# Exploring a minibinder's interface with RuvC

The target is the crossover junction endodeoxyribonuclease RuvC, from Bacteria candidate phyla.

Target sequence: MIILGIDPGYDRCGFALLSKNISTSEFEVLDFGVITTNKNDIFQDRLCDLGNDISDIINKYSPTILAIEKMFWGANVNNAIRVAEARGVIEFLCRKSGCEIVEYAPTEIKSKLVGHGRAEKFQVQNVLQMRLGLQNIPQPDDAADALAIALLASEEMQN

Starting minibinder: SRRLRIVRRALRFLREAERRIRQRNPNSAEFIRWLIPALREAGEEGNLENIRTMLKNVAAIIRRHGDPQDPEVQQLRRDILRFLREQ

Backbone model:
């Protein structure tokens, strides 16, 4: 079972690939990082670049689950619209490739991974390091957030 | 009450795990110490699912950083997992 975790955005989009062996419950972090786009490009070209990077990830890893953070309304409505458009590209490409899609609220991720919905980022990152057997706390924060989303999905979908 | 028994047992697990991990991995011991007041808060709120999550994390710490040659440490991990199944 291979999960693609996404912390969505069009300037910076966190991604993580997590493999789980259902028989042994062993995890393998296949990749994680941040997709960035050029802020000097028009938005439609940035969407294409994001979509191309997501397609490359899908082709390389063949995920069967997309785990993505739910949108919540922020103070900047124009940025929220752009993030929603980026989410649409990601979900379309993953669904077209056959992924099941699951969504999580940020407080849900913290509560279900740490045991406290107001956990700080470093506490989430410590849980990631401990649960996934990482040598270092995962960086950058966007990639760690994507990895947390993927881990939660992998634990909820094993039944 | 049953909730109070769950909270008391869970706190004993956290304190025992912290003590047994302290020398081998001080950072994990610090995380367990942070969980203690969070577990009390969850107990006061009746949030047993959060307590379960904390215990799962402590069991994972023991698996990763506990002395594999110490039967008491390994028994502690098994006791935590058994407690989680029996809730």
């Amino acid at each position: 079972m291979i999960i693609l975790g996404i912390d969505p955005g069009y300037d910076r989009c966190g991604f993580a690939l997590l493999s789980k062996n259902i028989s042994t419950s062993e995890f393998e972090v296949l990749d994680f990082g941040v997709i960035t786009t050029n802020k000097n490009d028009i938005f439609q070209d940035r969407l294409c670049d994001l979509g191309n990077d997501i397609s490359d990830i899908i082709n390389k890893y063949s995920p069967t689950i997309l785990a993505i953070e739910k949108m919540f309304w922020g103070a900047n409505v124009n940025n929220a619209i752009r993030v929603a458009e980026a989410r649409g590209v990601i979900e379309f490409l993953c669904r077209k490739s056959g992924c099941e899609i699951v969504e999580y609220a940020p407080t849900e991720i913290k509560s279900k991974l740490v045991g406290h919905g107001r956990a700080e980022k470093f506490q989430v990152q410590n849980v990631l390091q401990m649960r996934l057997g990482l040598q270092n706390i995962p960086q950058p924060d966007d990639a760690a957030d994507a990895l947390a989303i993927a881990l939660l999905a992998s634990e909820e979908m094993q039944n | 009450s049953r909730r109070l028994r769950i909270v008391r047992r869970a706190l004993r697990f956290l304190r025992e795990a912290e003590r047994r991990i302290r020398q081998r991995n001080p950072n994990s011991a610090e995380f367990i110490r942070w969980l203690i007041p969070a577990l009390r808060e969850a107990g006061e709120e009746g949030n047993l699912e959060n307590i379960r999550t904390m215990l799962k994390n402590v069991a994972a710490i023991i698996r990763r950083h506990g002395d594999p040659q110490d039967p008491e440490v390994q028994q502690l991990r098994r006791d935590i997992l058994r407690f989680l199944r029996e809730q």

Every structure and outcome here is a computer prediction, and no binding has been measured.

## Where helices 2 and 3 meet the target

The first variant is W34S/T53W. Binder W34, on helix 2, lies against the target's V114 and Q123, while T53, on helix 3, rests on the target's L113, V114 and G115. This variant is predicted to perform far worse than the starting design, which remains the baseline. No reliable complex emerges. Serine may leave a hollow and tryptophan may crowd the target's backbone, but the two effects cannot be separated.

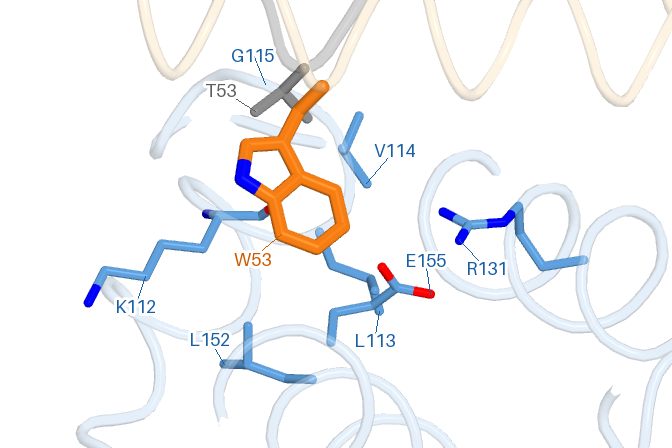
T53W near the target's L113, V114 and G115, with the old side chain gray, the new one orange and target residues blue. In every panel, a dashed line is a polar contact in that particular model; only those that persist from model to model count as bonds in the text.

Next comes E41Y/A60D. Binder E41 hydrogen-bonds to the target's H116 and forms a salt bridge with its R118, and binder A60 just grazes the target's R131. The pair is predicted to be unfavorable for binding and is dropped. Its placement on the target is uncertain. Tyrosine cannot supply glutamate's negative charge, although the aspartate could also be responsible.

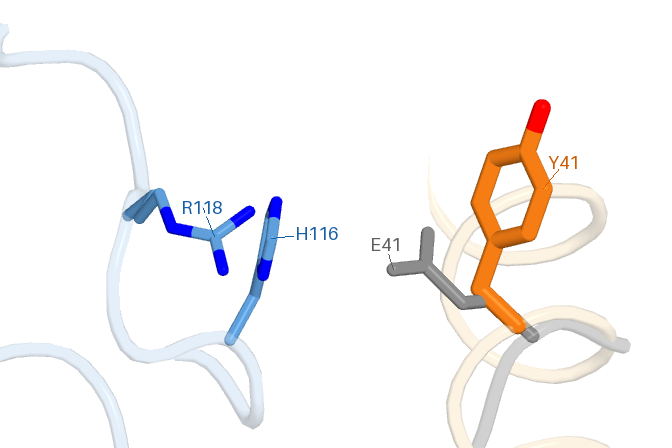
E41Y beside the target's H116 and R118.

T53V/A60F revisits the threonine on the target's L113–G115 stretch and the alanine near its R131. In the model, these replacements seem favorable to binding, and they enter the baseline. V53 touches the target's K112, V114 and G115, while F60 reaches its M130 and R131. Valine keeps threonine's shape but trades the hydroxyl for a methyl, which may suit a partly buried spot. This variant alone cannot tell us which replacement helps.

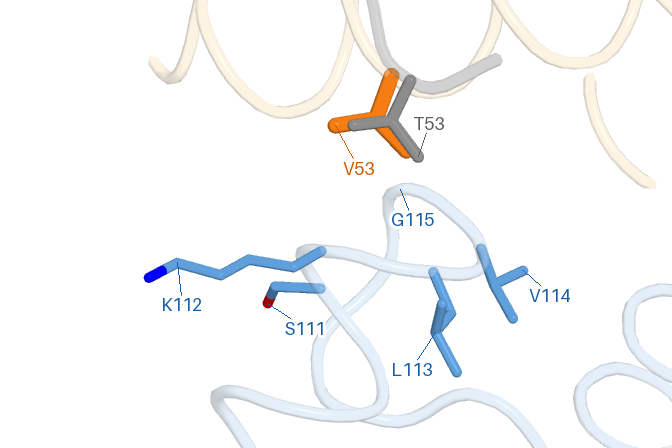
T53V against the target's K112, L113, V114 and G115.

## Helix 2 and the target's F122–M130 surface

S28R changes a binder serine that has no lasting contact with the target. Under this replacement, predicted binding is better, and the arginine is carried forward. R28 hydrogen-bonds to the target's N126 and leans on its M130. Arginine probably helps because it spans a gap that serine cannot, offering both a polar tip and a carbon stem to pack with.

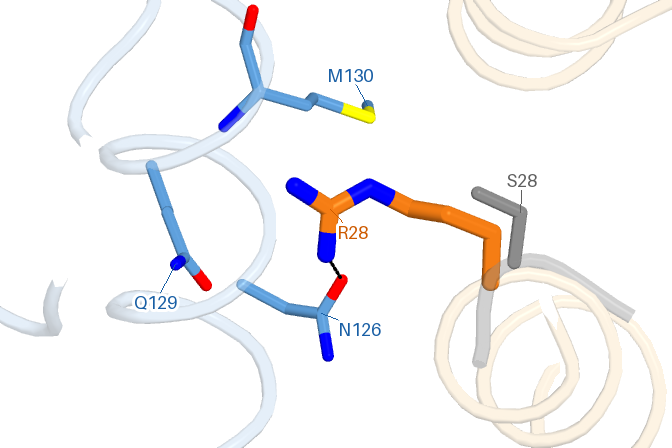
S28R with the target's N126, Q129 and M130.

F31M/A38W/N57V alters both contacting helices. Binder F31 nestles among the target's V114, Q123, N126 and V127, and A38 touches the target's H116. Binder N57 meets the target's M130 and hydrogen-bonds to the backbone of its L113 and V114. The variant is predicted to perform far worse than the baseline and is set aside.

M31 shifts toward the target's M130, and V57 cannot make asparagine's hydrogen bonds. W38 finds a broader patch of target, but binder E41 loses its polar partners. The extra bulk apparently does not make up for these losses.

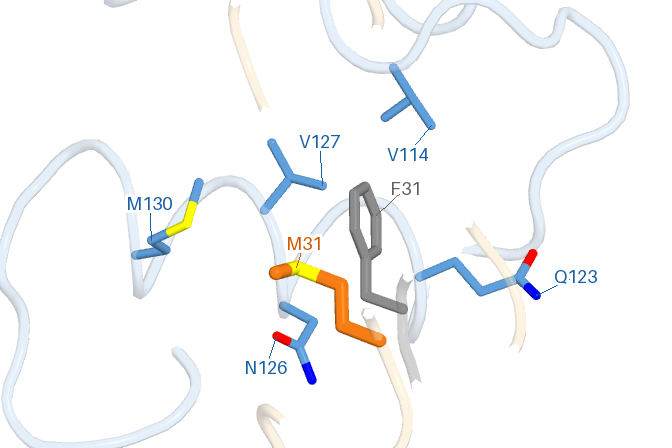
F31M among the target's V114, Q123, N126, V127 and M130.

F31S/W34K replaces that same phenylalanine along with the binder tryptophan that rests on the target's Q123. The computed effect on binding is strongly unfavorable, so neither is kept. The model cannot settle the binder in place. A small polar side chain and a flexible charged one are probably poor substitutes for two neighboring aromatic rings.

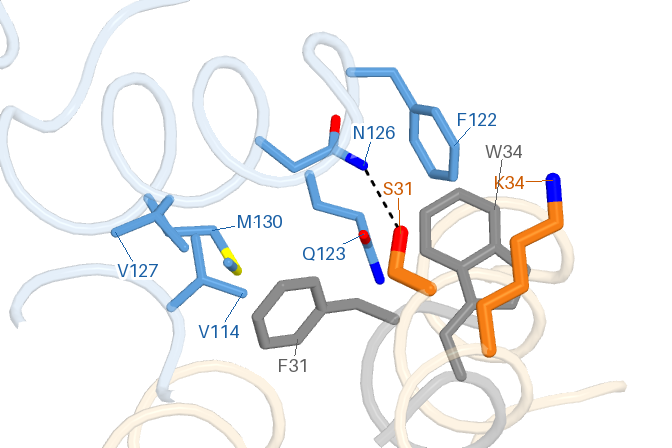
F31S/W34K near the target's V114, Q123, N126 and V127.

F31Y adds only a hydroxyl to the binder ring that sits among the target's V114, Q123, N126 and V127. Placed in the baseline, it appears highly unfavorable to predicted binding, and phenylalanine stays. Y31 retains the target's N126 and V127 but lets go of the others. Binder W34 also loses its contact, and E41 and N57 give up hydrogen bonds. The hydroxyl may be hard to accommodate here, nudging the whole interface.

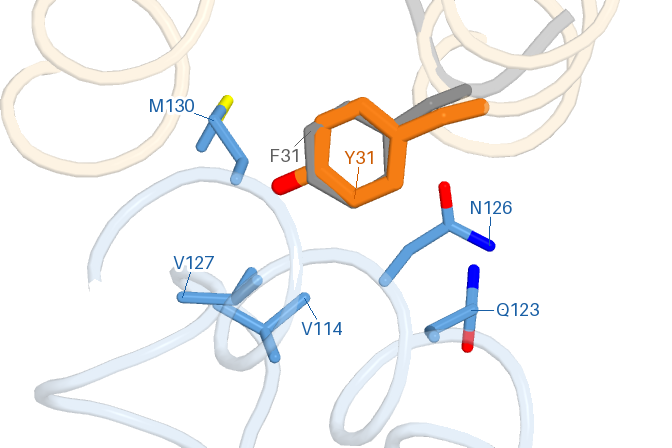
F31Y facing the target's V114, Q123, N126 and V127.

## Helix 3 beside the target's G115 and M130

In E16Q/N50Q/I61L, binder E16 is on helix 1 with no steady target contact. N50 lies against the target's G115 and hydrogen-bonds to its backbone, and I61 touches the target's M130. Under these replacements, modelled binding is better, and all three join the baseline.

Q16 still makes no steady contact, Q50 keeps the backbone hydrogen bond, and L61 stays on the methionine. Elsewhere, binder N27 and E30 now reach the target's F122, and N27 forms a backbone hydrogen bond with the target's N126, while E41's bond to the target's H116 is lost. The binder may be seated a little differently, but no single replacement can take the credit.

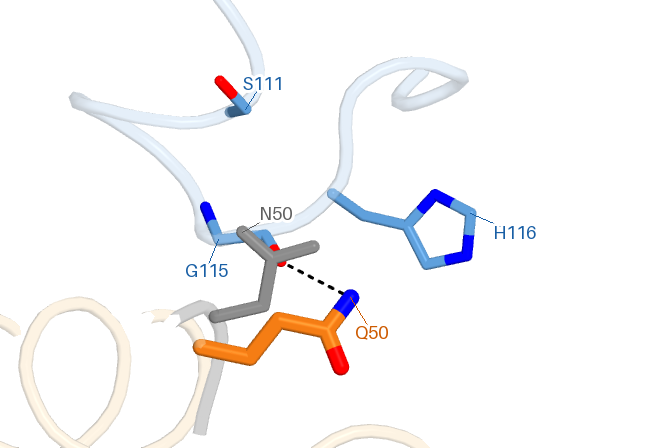
N50Q beside the target's S111, G115 and H116.

## Around binder positions 30 and 31

E30K/F31Y/F60A changes the binder glutamate on the target's F122, the phenylalanine on its Q123, N126 and V127, and the phenylalanine on its M130 and R131. The variant is predicted to fare far worse than the baseline and is discarded. It yields no dependable arrangement of the two proteins. Tyrosine is a suspect, given its earlier showing, but is not isolated here.

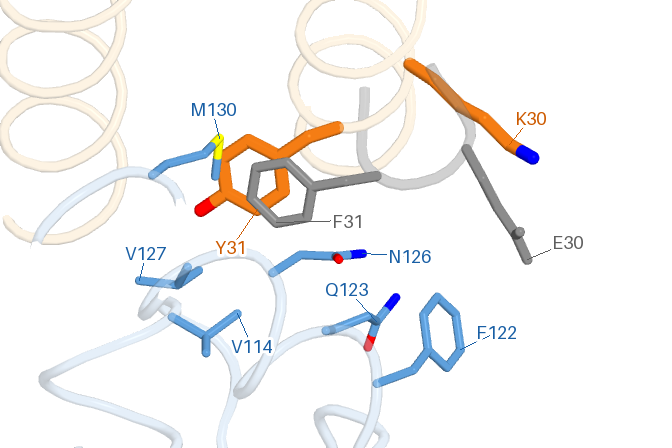
E30K/F31Y near the target's F122, Q123, N126 and V127.

F31Y now appears alone in this baseline, where the binder's ring contacts the target's Q123, N126 and V127. It is predicted to be very unfavorable for binding and is not kept. This time the binder has no trustworthy placement, so the hydroxyl alone seems enough to unsettle the interface.

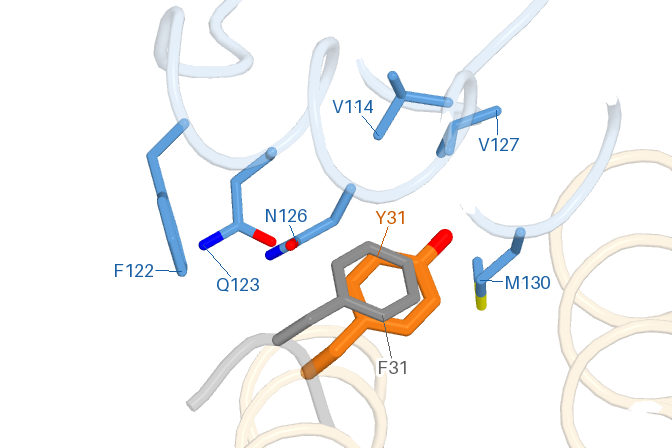
F31Y near the target's Q123, N126, V127 and M130.

E30K/F31Y/V73A combines the two helix 2 replacements, facing the target's F122–V127 surface, with one at a helix 4 valine that has no regular target contact. Together they seem inconsequential for predicted binding, and the baseline stands. K30 touches the target's F122, Y31 keeps the phenylalanine's partners, and A73 stays clear of the target. Tyrosine can evidently fit in some settings, although the contacts do not reveal why.

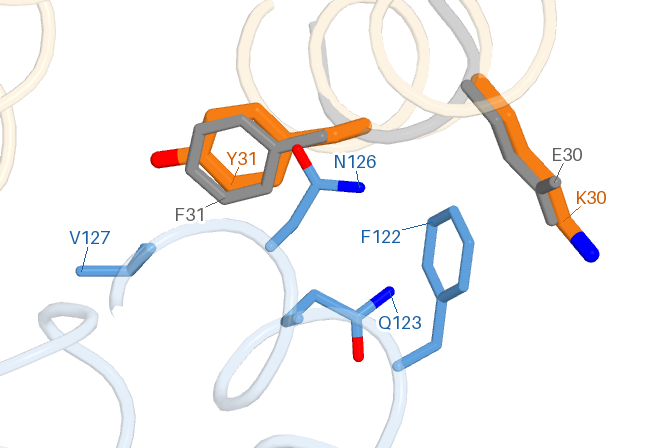
E30K/F31Y with the target's F122, Q123, N126 and V127.

E30K/F31Y changes the same two binder residues on that surface while leaving V73 alone. Under this pair, computed binding is much worse, with no convincing complex, and the variant is dropped. The comparison suggests that V73A offsets the penalty. Since position 73 has no steady target contact, the effect could be indirect, or a quirk of the prediction.

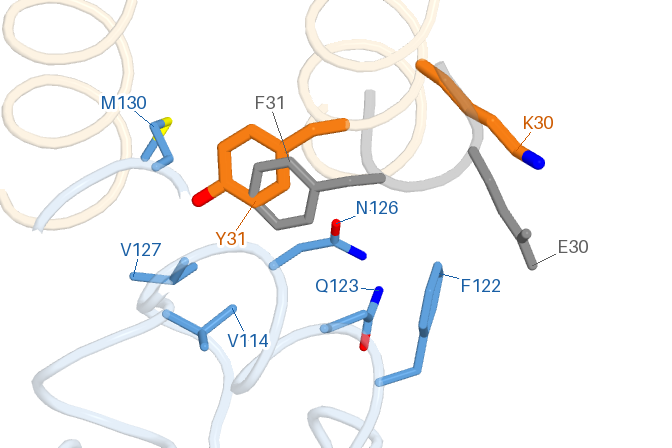
E30K/F31Y alongside the target's V114, F122, Q123 and V127.

E30K/F31Y/P71E takes the same pair and also replaces P71, another helix 4 residue with no stable contact to the target. This variant is expected to perform far worse than the baseline and is rejected. Its binding position is unresolved, so glutamate at 71 does not appear to compensate as alanine at 73 may have.

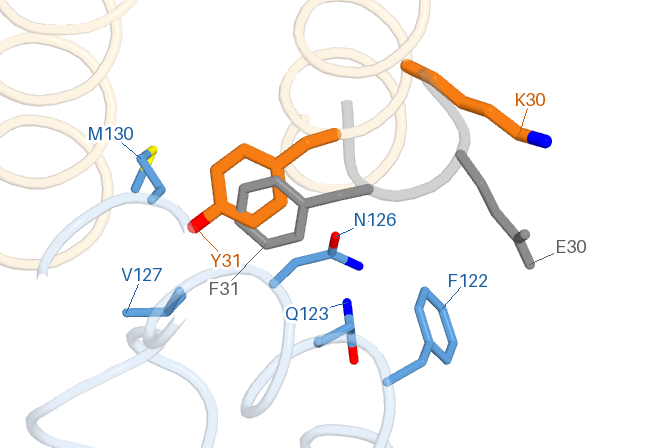
E30K/F31Y by the target's F122, Q123, N126 and M130.

E30K by itself reverses the charge of the binder residue lying on the target's F122. It is predicted to be neutral for binding, and the baseline keeps glutamate. Lysine touches the same ring, which suggests that the contact uses the carbon stem both side chains share. It also points to tyrosine as the main liability in the paired variant.

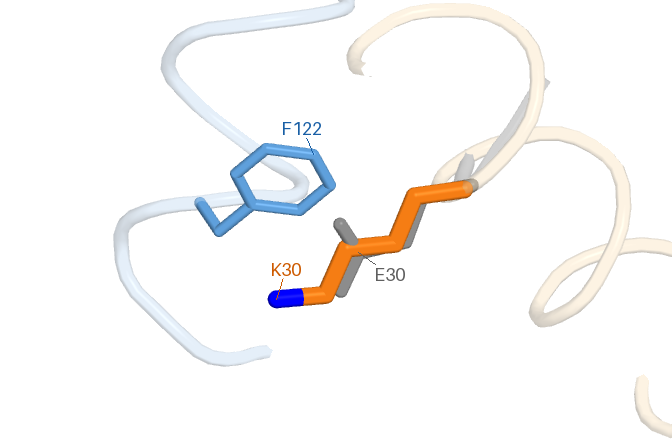
E30K next to the target's F122.

F31Y/P71E leaves position 30 alone, changing the binder ring on the target's Q123, N126 and V127 and the noncontacting proline. These replacements seem strongly unfavorable to modelled binding and are not adopted. Again no credible complex forms, much as with tyrosine alone.

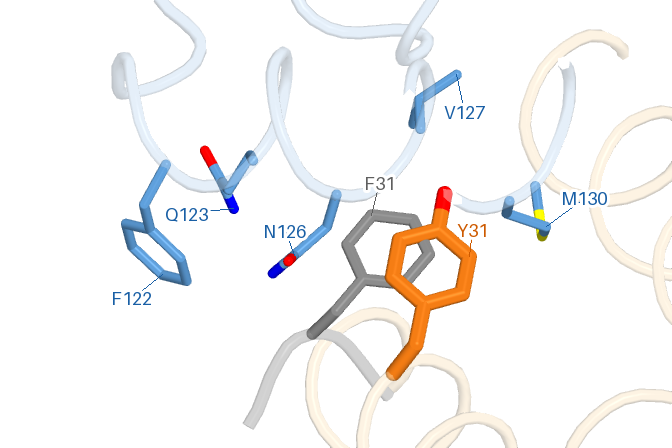
F31Y near the target's F122, Q123, N126 and V127.

N27Q/E30P/F31Q reworks the start of helix 2. Binder N27 and E30 touch the target's F122, N27 also has its backbone hydrogen bond with the target's N126, and F31 covers the target's Q123, N126 and V127. Under these replacements, predicted binding is far worse, and the baseline is unchanged. The model cannot place the binder with confidence. Proline may distort the helix and glutamine removes the aromatic ring, but their individual costs are unknown.

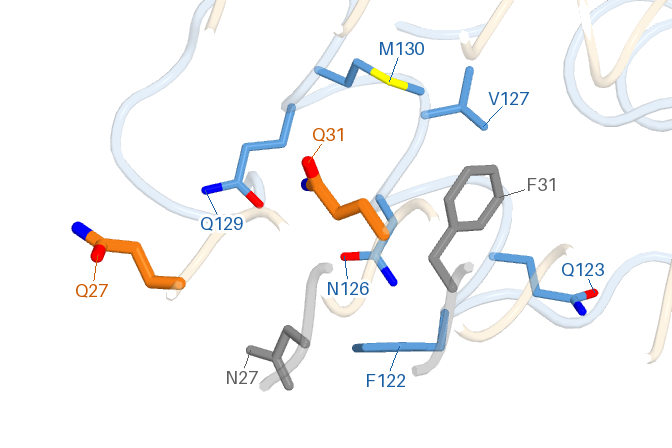
N27Q/F31Q near the target's F122, Q123, N126 and V127.

## The binder's phenylalanines and the target's M130

F60A removes the binder ring resting on the target's M130 and R131, restoring the original alanine. The variant is predicted to perform better than the baseline and takes its place. A60 only brushes those residues, but binder F31 now reaches the target's M130, and R64 hydrogen-bonds to the backbone of the target's L134. The smaller side chain may let its neighbors settle closer. In hindsight, T53V probably drove the gain from T53V/A60F, although it is never tested alone.

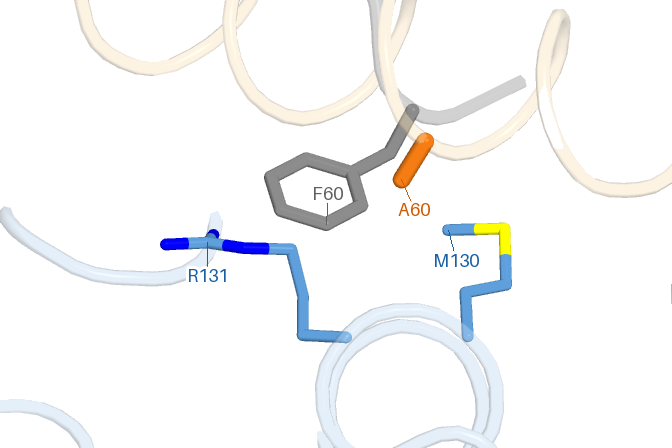
F60A beside the target's M130 and R131.

F31M replaces the binder ring that now spans the target's Q123, N126, V127 and M130. It is predicted to be highly unfavorable for binding, so F31 remains. Methionine loses the target's Q123 while keeping the rest, and binder R28 no longer lies against the target's N126. Being hydrophobic seems insufficient here, and a broad, rigid ring probably fills the space better than a flexible chain.

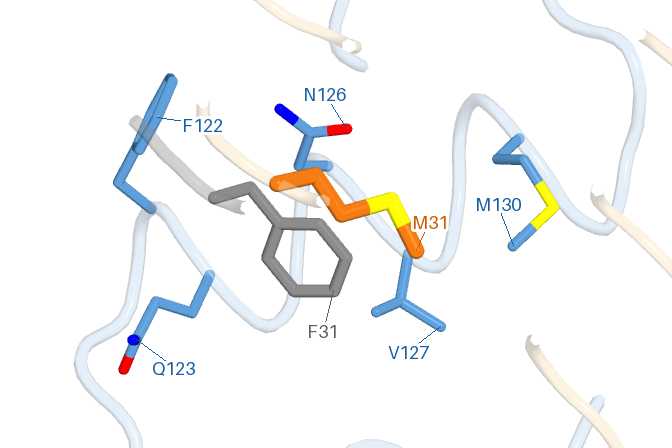
F31M among the target's Q123, N126, V127 and M130.

## What this surface of RuvC wants

The best design carries E16Q/S28R/N50Q/T53V/I61L and is predicted to bind far better than the start.

Final sequence: SRRLRIVRRALRFLRQAERRIRQRNPNRAEFIRWLIPALREAGEEGNLEQIRVMLKNVAALIRRHGDPQDPEVQQLRRDILRFLREQ

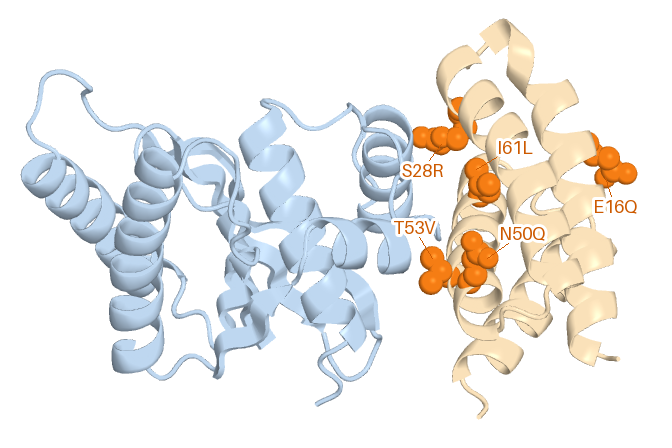
The final complex, with the target pale blue, the binder pale orange and side chains that differ from the start as orange spheres.

On binder helix 2, the predictions favor phenylalanine at 31, set against the target's Q123, N126, V127 and M130. They also favor arginine at 28, which in the final model hydrogen-bonds to the target's N126 and Q129. Binder W34 covers the target's V114 and Q123 and looks worth keeping, though it is only changed alongside other residues. Position 30 accepts a long side chain of either charge against the target's F122.

On binder helix 3, the favored design has compact valine at 53 along the target's K112–G115 stretch, with amides at 50 and 57 hydrogen-bonding to that stretch's backbone. Leucine at 61 meets the target's M130, and R64 bonds to the target's backbone nearby. These choices are less individually certain than the preference for alanine over phenylalanine at 60.

Above all, the predictions argue against replacing binder F31. Methionine and tyrosine are each costly alone, and tyrosine is tolerated in just one unexplained combination. Variants with tryptophan at 53, valine at 57, proline at 30 or tyrosine at 41 also fare poorly, though each shares the blame with other replacements.